Scientist: What surface does the binder cover on this target, a NUDIX domain-containing protein from a Chloroflexota bacterium? We start from a 76-residue minibinder.

Target sequence: MGARALQRVARRCRGRLRGPHLLRRGHLSGGGDREDTGGGGGALRTAREIAVIIHRDRRYLMLHRAIDDYWHVVAGVVEDGETYAEAAARELREETGLDAVVIDVGIRQRYRVPDDWRSEYLAGVNEVAIENFAVEVPPGWEPVLNEEHDSYRWLSLPDAIAIEHWPETKEVLAFVAR

Starting binder: SEEQAERDEQEIRELLMELYNTLRALREANGGEMPSPEALEEALDEFAVKWFFASDRFNVDLPAQELFDMVLEIAQ

Predicted structure:
């Protein structure tokens, strides 16, 4: 009984191909449509970005970007004079109010600077480098959002992956949870 | 290609069989009763990770939760 039913489900999966958007490279960054919070706000440099995954009890904090209307994690650009870890801690505090030591999860990503974002980067900069971090928070902690985000949810792993806008960050969520 | 599609279907079936076997084993460990919510959530999280990488490779638009629920129903 089970084997036949599983075969039918597997066949249905094969019939559910989607369009080209999943895991597409090119113009994704952890900061999304950016507030120009990168490298000190005024400096055009190699784009270096961070993401911070906040979690507890198998739940993941997802933040809704107020203007751009999509869900993402804590993210931002590394400013001149700071390390990736320093930027991660700063963005964590700015976006959620949390002062904490972040854990480098060991995932390094690179993606191509999109053509429509060229004016944000120095000439000749073609890639964004992303370092990813995590922090576990105690039960009962809740974020205090700044103006970039208008709501938040604590989601299970599959729901967080499903709602996350950026394919690269879906991958980090999947990696952190293992 | 048709050959690739058949291999993809087989790999999906193997993932689903692994999940099915896990859910049956959890039920057996729980005296034949539905596994605890905690055990089910752990199984779902583990499956969600595997499915994320598999569905990406196959370009399949089906959420892990939906597929998990189908297999759980089969495994009852």
């Amino acid at each position: 009984m089970g084997a036949r039913a599983l075969q039918r489900v597997a066949r249905r999966c094969r019939g559910r191909l989607r369009g080209p958007h999943l895991l597409r490279r090119g113009h994704l960054s952890g900061g999304g449509d950016r507030e120009d919070t990168g490298g000190g706000g005024g400096a055009l440099r190699t784009a270096r970005e961070i993401a911070v995954i906040i979690h507890r009890d198998r739940r993941y904090l997802m933040l809704h970007r107020a203007i751009d209307d999509y869900w993402h994690v804590v993210a931002g650009v590394v400013e001149d004079g700071e390390t990736y870890a320093e930027a991660a801690a700063r963005e964590l505090r700015e976006e959620t109010g949390l002062d904490a030591v972040v854990i480098d999860v060991g995932i390094r990503q690179r993606y191509r600077v999109p053509d429509d974002w060229r004016s944000e980067y120095l000439a000749g900069v073609n890639e964004v480098a992303i370092e990813n971090f995590a922090v576990e928070v105690p039960p009962g902690w809740e974020p205090v959002l700044n103006e970039e985000h208008d709501s938040y949810r604590w989601l299970s792993l599959p729901d967080a992956i499903a709602i996350e806008h950026w394919p690269e960050t879906k991958e980090v969520l999947a990696f952190v949870a293992r | 290609s048709e050959e690739q599609a058949e291999r993809d279907e087989q790999e999906i079936r193997e993932l689903l069989m692994e999940l099915y076997n896990t859910l049956r084993a959890l039920r057996e460990a729980n005296g034949g009763e539905m596994p605890s919510p905690e055990a089910l959530e752990e199984a779902l999280d583990e499956f969600a990770v595997k499915w994320f990488f598999a569905s990406d490779r196959f370009n399949v638009d089906l959420p892990a939760q939906e597929l998990f629920d189908m297999v759980l129903e089969i495994a009852q």

Colleague: It covers the target's N-terminal helix, where small and hydrophobic side chains lie beside arginines, the arginine-rich loop that follows, and a partly hydrophobic patch near the C-terminus with more arginines nearby. Every structure and outcome here comes from computation, not experimental measurement.

Binder helices 1 and 3 lie against the target helix from Gly2 to Arg14, and a binder loop pairs with the backbone of target Arg16 and Arg18. Binder helix 2 covers the target patch around Pro158, Ile161 and Ala174. Each candidate is compared with the parent sequence, the best design so far, and its replacements carry forward only if it ranks better.

Scientist: How does Glu41Asp/Val60Ser fare?

Colleague: It ranks worse. In the parent sequence, Glu41 on helix 2 forms a salt bridge with target Arg59, while Val60 in the loop rests against target Cys13. Aspartate has less reach and serine less hydrophobic surface, so either could matter, but the candidate's placement is too uncertain to tell.

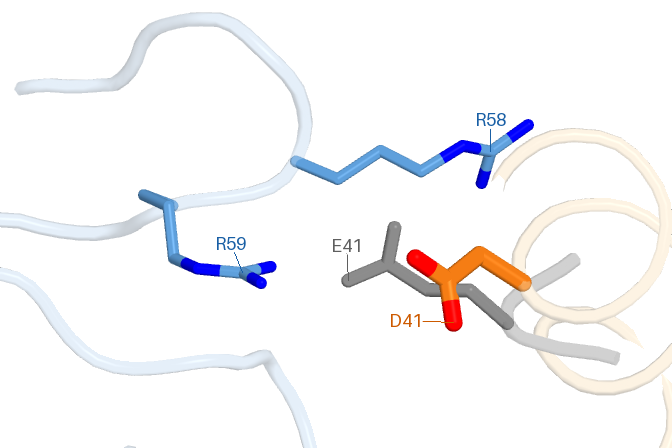
Glu41Asp is overlaid on the parent's pose near target Arg58 and Arg59, with the old side chain gray, the new one orange and target residues blue. In every panel, a dashed line is a polar contact in that particular model; a bond that most other predictions lack is treated as absent in the text.

Scientist: What about Ala5Glu/Phe52Trp?

Colleague: This also ranks worse. Binder Ala5 on helix 1 touches target Arg14, and binder Phe52 on helix 2 sits among target Ile161, Lys170, Glu171 and Ala174. Tryptophan may be too bulky there, though no reliable complex is predicted to confirm that.

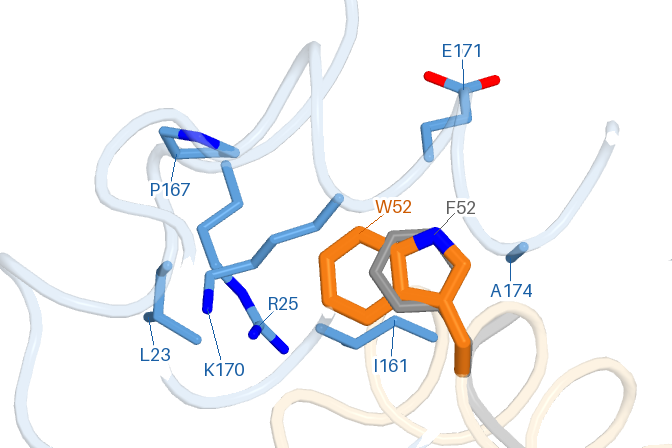
Phe52Trp is shown among target residues including Ile161, Lys170, Glu171 and Ala174.

Scientist: And Arg13Phe/Met70Glu?

Colleague: That ranks far better and becomes the parent sequence. On binder helix 1, Arg13 hydrogen-bonds to target Gln7, whereas phenylalanine gives up that bond and spreads across target Ala3, Leu6 and Gln7. On helix 3, Glu70 keeps methionine's contact with target Val9 and turns simple packing against target Arg12 into a salt bridge. Both make the binder more negative opposite a positive helix, and they share the credit.

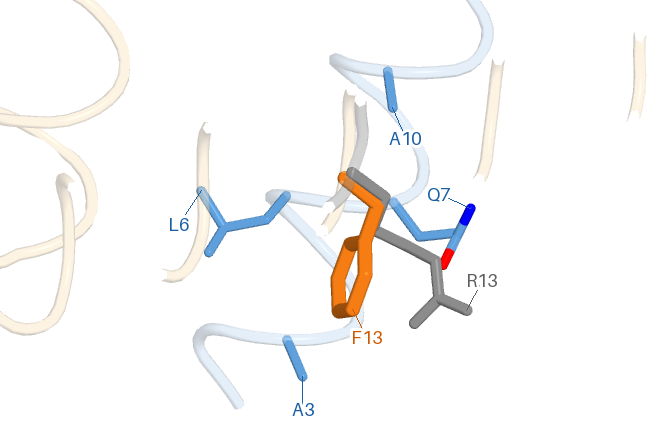
Arg13Phe faces target Ala3, Leu6, Gln7 and Ala10.

Scientist: Where does Phe13Leu/Phe52Trp/Val71Trp rank?

Colleague: Far worse. It removes the new ring at binder position 13, enlarges the one at 52, and puts a bulky group on helix 3 where Val71 meets target Leu6. Crowding is plausible, but without a dependable structure the cause stays open.

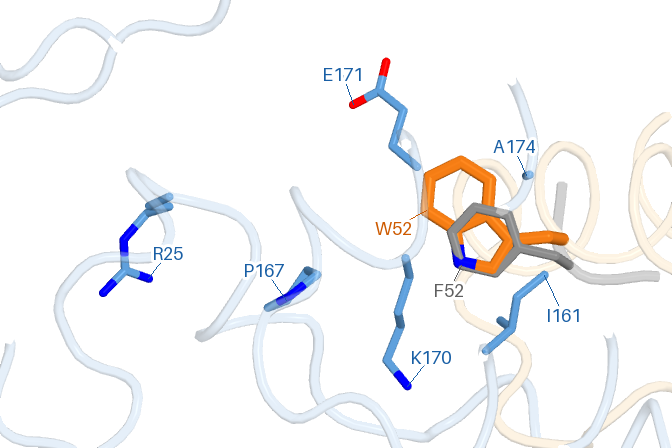
Phe52Trp appears with target Arg25, Ile161, Pro167, Lys170 and their neighbors.

Scientist: What happens with Phe13Tyr/Asp56Ala?

Colleague: It ranks about the same, so the parent sequence stays. Tyrosine covers the same target residues as phenylalanine. At the end of helix 2, Ala56 trades aspartate's salt bridge with target Arg18 for a backbone hydrogen bond to target His21 and contact with Leu23, while the binder loop loses backbone pairing. Gains and losses may cancel.

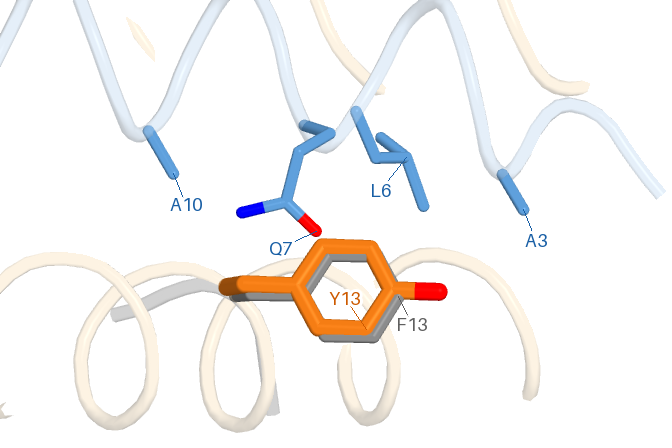
Phe13Tyr lies beside target Ala3, Leu6, Gln7 and Ala10.

Scientist: How about Glu9Phe/Tyr20His, both on helix 1?

Colleague: The pair ranks worse. Binder Glu9 hydrogen-bonds to target Gln7 and forms salt bridges with target Arg11 and Arg14. Phenylalanine lies against those residues but can make neither kind of bond. Binder His20 keeps tyrosine's contact with target Leu6 and loses Gly2, which may add to the cost.

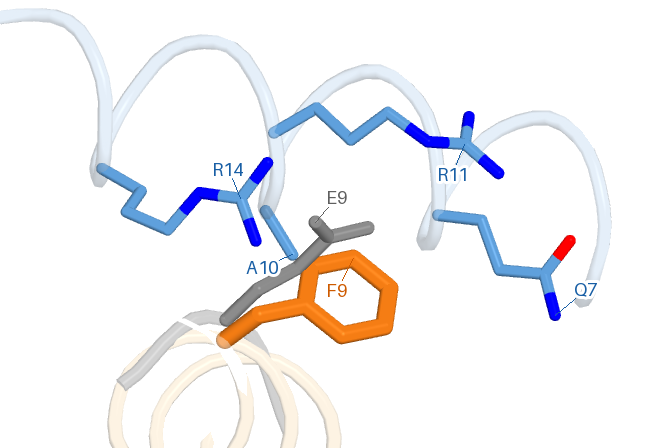
Glu9Phe is drawn with target Gln7, Ala10, Arg11 and Arg14.

Scientist: What does Ala5Leu/Glu9Leu/Val71Ser do?

Colleague: It ranks far worse. Both leucines touch target Arg14, but the salt bridges and hydrogen bond of binder Glu9 disappear, and Ser71 only grazes target Leu6. The candidate seems mismatched twice, offering hydrocarbon to charged residues and a polar group to a hydrophobic one.

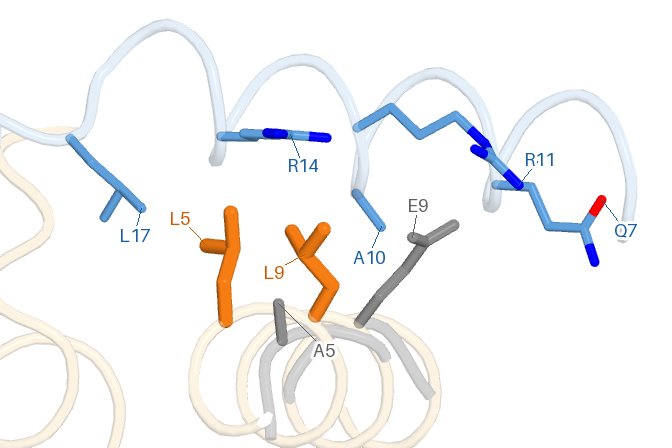
Glu9Leu and Ala5Leu appear near target Gln7, Ala10, Arg11, Arg14 and Leu17.

Scientist: And Phe52Ile/Asp56Glu?

Colleague: This candidate ranks far worse, and its position on the target is unclear. Isoleucine puts a branched chain in place of the flat ring beside target Ile161, while glutamate lengthens the acid that pairs with target Arg18. This comparison cannot separate their effects.

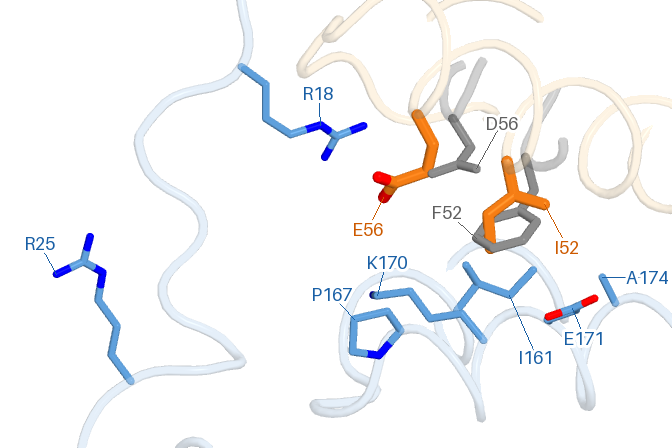
Phe52Ile and Asp56Glu are shown with target residues including Arg18, Ile161 and Lys170.

Scientist: How does Ile12Leu/Phe13Gln compare?

Colleague: It ranks worse than the parent sequence. On helix 1, Leu12 retains isoleucine's contacts with target Ala10 and Cys13. Binder Gln13, however, reaches only target Gln7, and binder Glu9 loses its hydrogen bond to that residue. Reduced coverage of target Ala3 and Leu6 is a likely contributor.

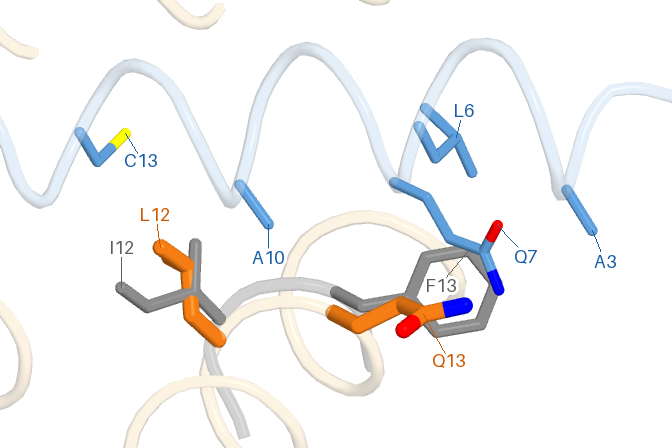
Phe13Gln and Ile12Leu face target Ala3, Leu6, Gln7, Ala10 and Cys13.

Scientist: What about Leu44Tyr/Phe52Ala/Asp56Glu, all on helix 2?

Colleague: Together they rank far worse. In the parent sequence, Leu44 touches target Pro158 and Phe52 fills the neighboring patch. Alanine removes that entire ring, which could leave a gap, although the prediction gives no trustworthy arrangement to inspect.

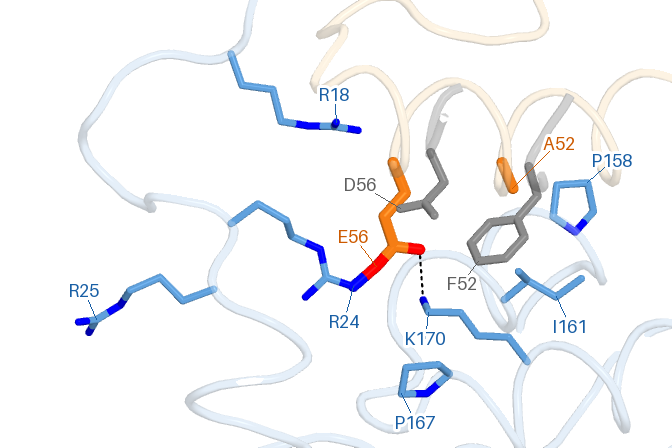
Phe52Ala and Asp56Glu appear with target residues including Arg18, Pro158, Ile161 and Lys170.

Scientist: And Glu9Ser/Phe52Ile?

Colleague: Again the ranking is far worse. Serine lacks the charge that complements target Arg11 and Arg14, and isoleucine lacks the ring that meets target Ile161 and Lys170. Two separate parts of the interface may suffer, but the new contacts cannot be assigned with confidence.

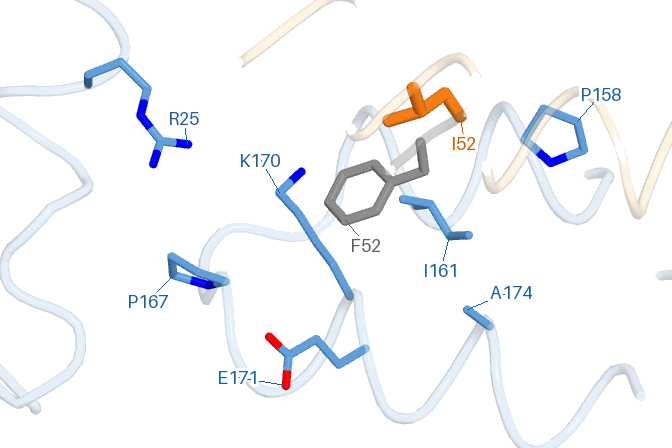
Phe52Ile is drawn near target Pro158, Ile161, Lys170, Ala174 and their neighbors.

Scientist: What comes of Phe13Ala/Leu67Ile?

Colleague: It ranks worse. Binder Ala13 merely brushes target Gln7 and Ala10, and Ile67 on helix 3 hardly reaches target Cys13, which leucine contacts well. Binder Glu66 also loses a salt bridge with target Arg16. Looser packing along the target helix probably contributes.

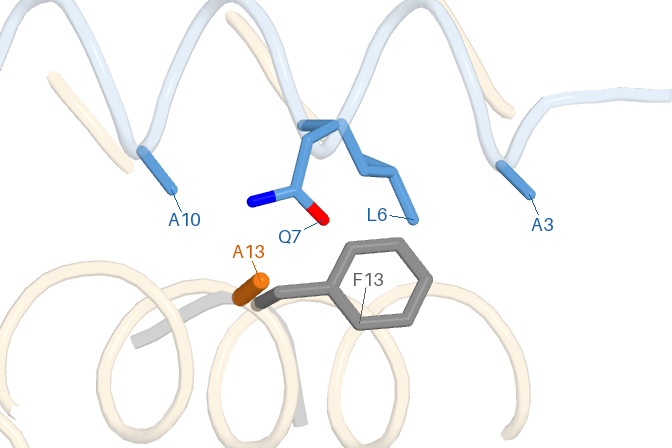
Phe13Ala sits opposite target Ala3, Leu6, Gln7 and Ala10.

Scientist: How does Phe58Met/Leu62Val do?

Colleague: It ranks better, and both replacements enter the parent sequence. In the binder loop, Val62 settles against target Cys13 and Arg16, which leucine only skims. At the end of helix 2, Phe58 has a marginal contact with target Leu17, and methionine has no steady partner. Binder Ala5 and Ile12 also gain contact with target Arg14. The smaller side chains may let the binder seat more closely, though neither is tested alone.

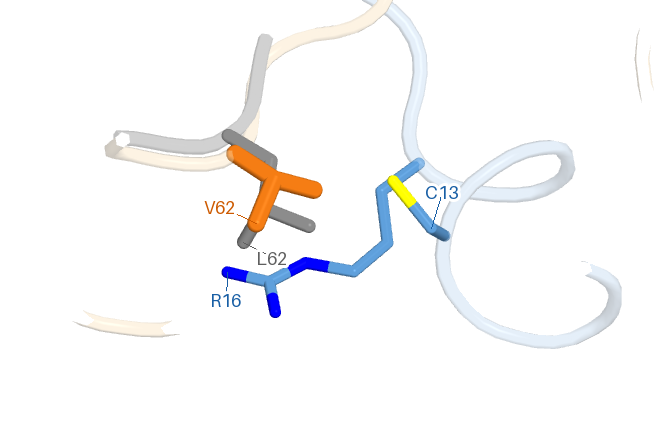
Leu62Val is shown beside target Cys13 and Arg16.

Scientist: What about Glu9Tyr/Phe53Asn?

Colleague: That ranks far worse. Tyrosine still lies against target Ala10, Arg11 and Arg14, but the salt bridge to Arg11 and hydrogen bond to Gln7 are gone. On helix 2, Phe53 contacts target Glu171 and Ala174, whereas asparagine makes no lasting contact. Both lost charge pairing and lost packing may count.

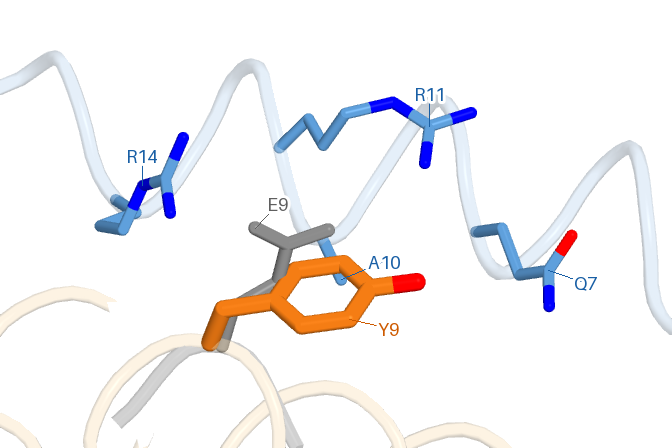
Glu9Tyr appears among target Gln7, Ala10, Arg11 and Arg14.

Scientist: And Phe13Leu/Asp56Gln?

Colleague: This one ranks worse. Leucine keeps contact with target Leu6 and Gln7 but misses Ala3, as binder Met17 now does too. Neutral Gln56 cannot sustain the salt bridge with target Arg18, and binder Glu9 loses its hydrogen bond to target Gln7. Either replacement could be responsible.

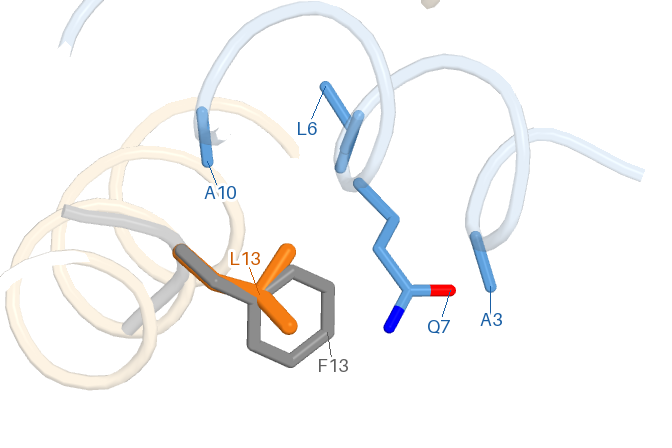
Phe13Leu is drawn against target Ala3, Leu6, Gln7 and Ala10.

Scientist: Where does Phe52Val/Asp56Glu land?

Colleague: It ranks worse. Valine touches target Pro158 and Ile161 but loses the ring's contacts with Lys170, Glu171 and Ala174. The acid at binder position 56 switches from target Arg18 to Lys170, and binder Glu41 and Glu42 lose interactions with target Arg58. Helix 2 seems to adjust without making up for the missing ring.

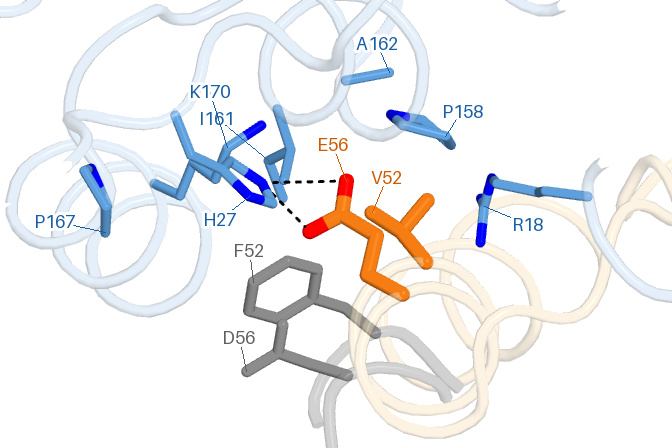
Phe52Val and Asp56Glu are shown with target residues including Arg18, Pro158, Ile161 and Lys170.

Scientist: What is the result for Leu16Phe/Val49Ser?

Colleague: A far worse ranking. On helix 1, Phe16 keeps leucine's contacts with target Val9 and Ala10 and adds Leu6. On helix 2, Ser49 exchanges valine's packing against target Ala174 and Arg178 for a hydrogen bond to the Ala174 backbone. The contacts alone do not explain so large a drop; crowding by the ring or burial of the hydroxyl might.

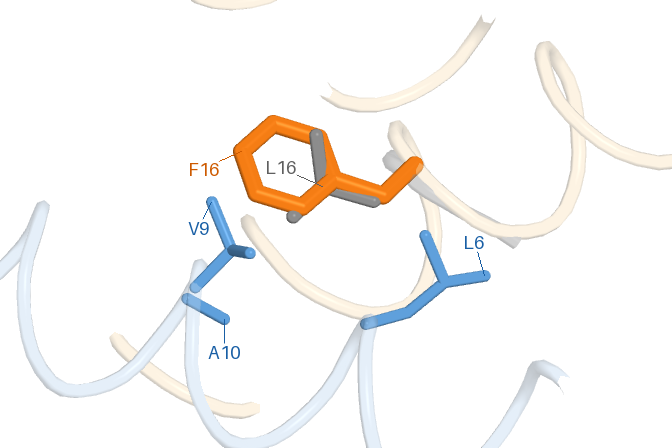
Leu16Phe faces target Leu6, Val9 and Ala10.

Scientist: How about Leu44Tyr/Glu46Asp/Asp56Glu?

Colleague: It ranks better and becomes the parent sequence. Binder Tyr44 touches target Pro158 less than leucine does, position 46 has no steady target contact either way, and Glu56 keeps the salt bridge with target Arg18. Those contacts offer no clear explanation. Nearby, binder Val49 gains target Leu157 and Pro158 while losing Arg178, and binder Asp45 moves from target Leu157 to Pro158, so helix 2 may sit more favorably. The result also suggests that the earlier candidates carrying Asp56Glu suffer mainly from losing Phe52.

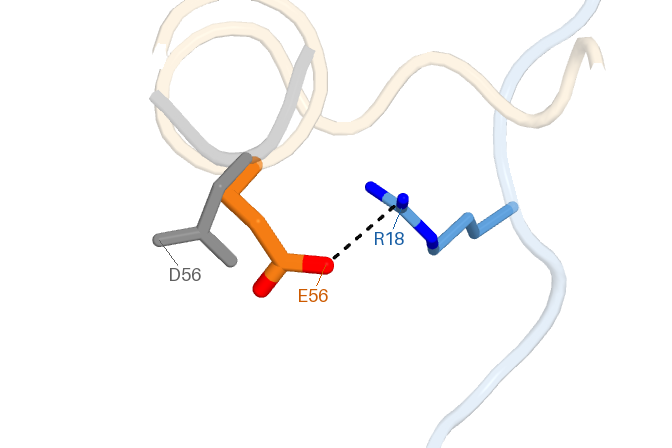
Asp56Glu is shown beside target Arg18, with the earlier binder overlaid on this candidate's pose.

Scientist: Which design is best overall?

Colleague: That one, which carries Arg13Phe/Leu44Tyr/Glu46Asp/Asp56Glu/Phe58Met/Leu62Val/Met70Glu. It ranks far better than the start, and its interface is predicted with confidence.

Final binder: SEEQAERDEQEIFELLMELYNTLRALREANGGEMPSPEALEEAYDDFAVKWFFASERMNVDVPAQELFDEVLEIAQ

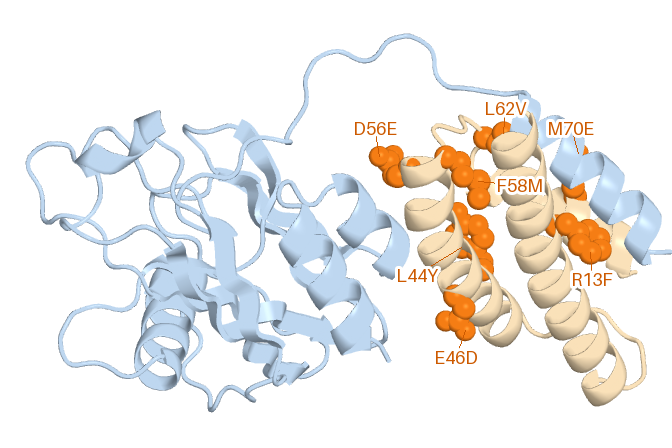
The whole final complex shows the target in pale blue and the binder in pale orange, with side chains that differ from the start as orange spheres.

Scientist: So what does this target want from a binder?

Colleague: The predictions favor hydrophobic coverage bordered by acids. An aromatic ring at binder position 13, phenylalanine or apparently tyrosine, spans target Ala3, Leu6 and Gln7. Binder Phe52, Phe53 and Val49 cover the patch around target Ile161, while compact hydrophobic side chains at binder positions 12, 16, 62, 67 and 71 fit along the target's N-terminal helix. Around these, binder glutamates 9, 41, 56, 66 and 70 pair with target Arg11, Arg59, Arg18, Arg16 and Arg12, respectively.

Because the replacements come in groups, each single-position preference is an inference. The most consistent are to keep binder Glu9 and Phe52, since every candidate that changes either ranks worse, and to keep a ring at 13. More tentatively, the predictions disfavor large rings at binder positions 16 and 71, and serine in place of the valines at 49, 60 and 71.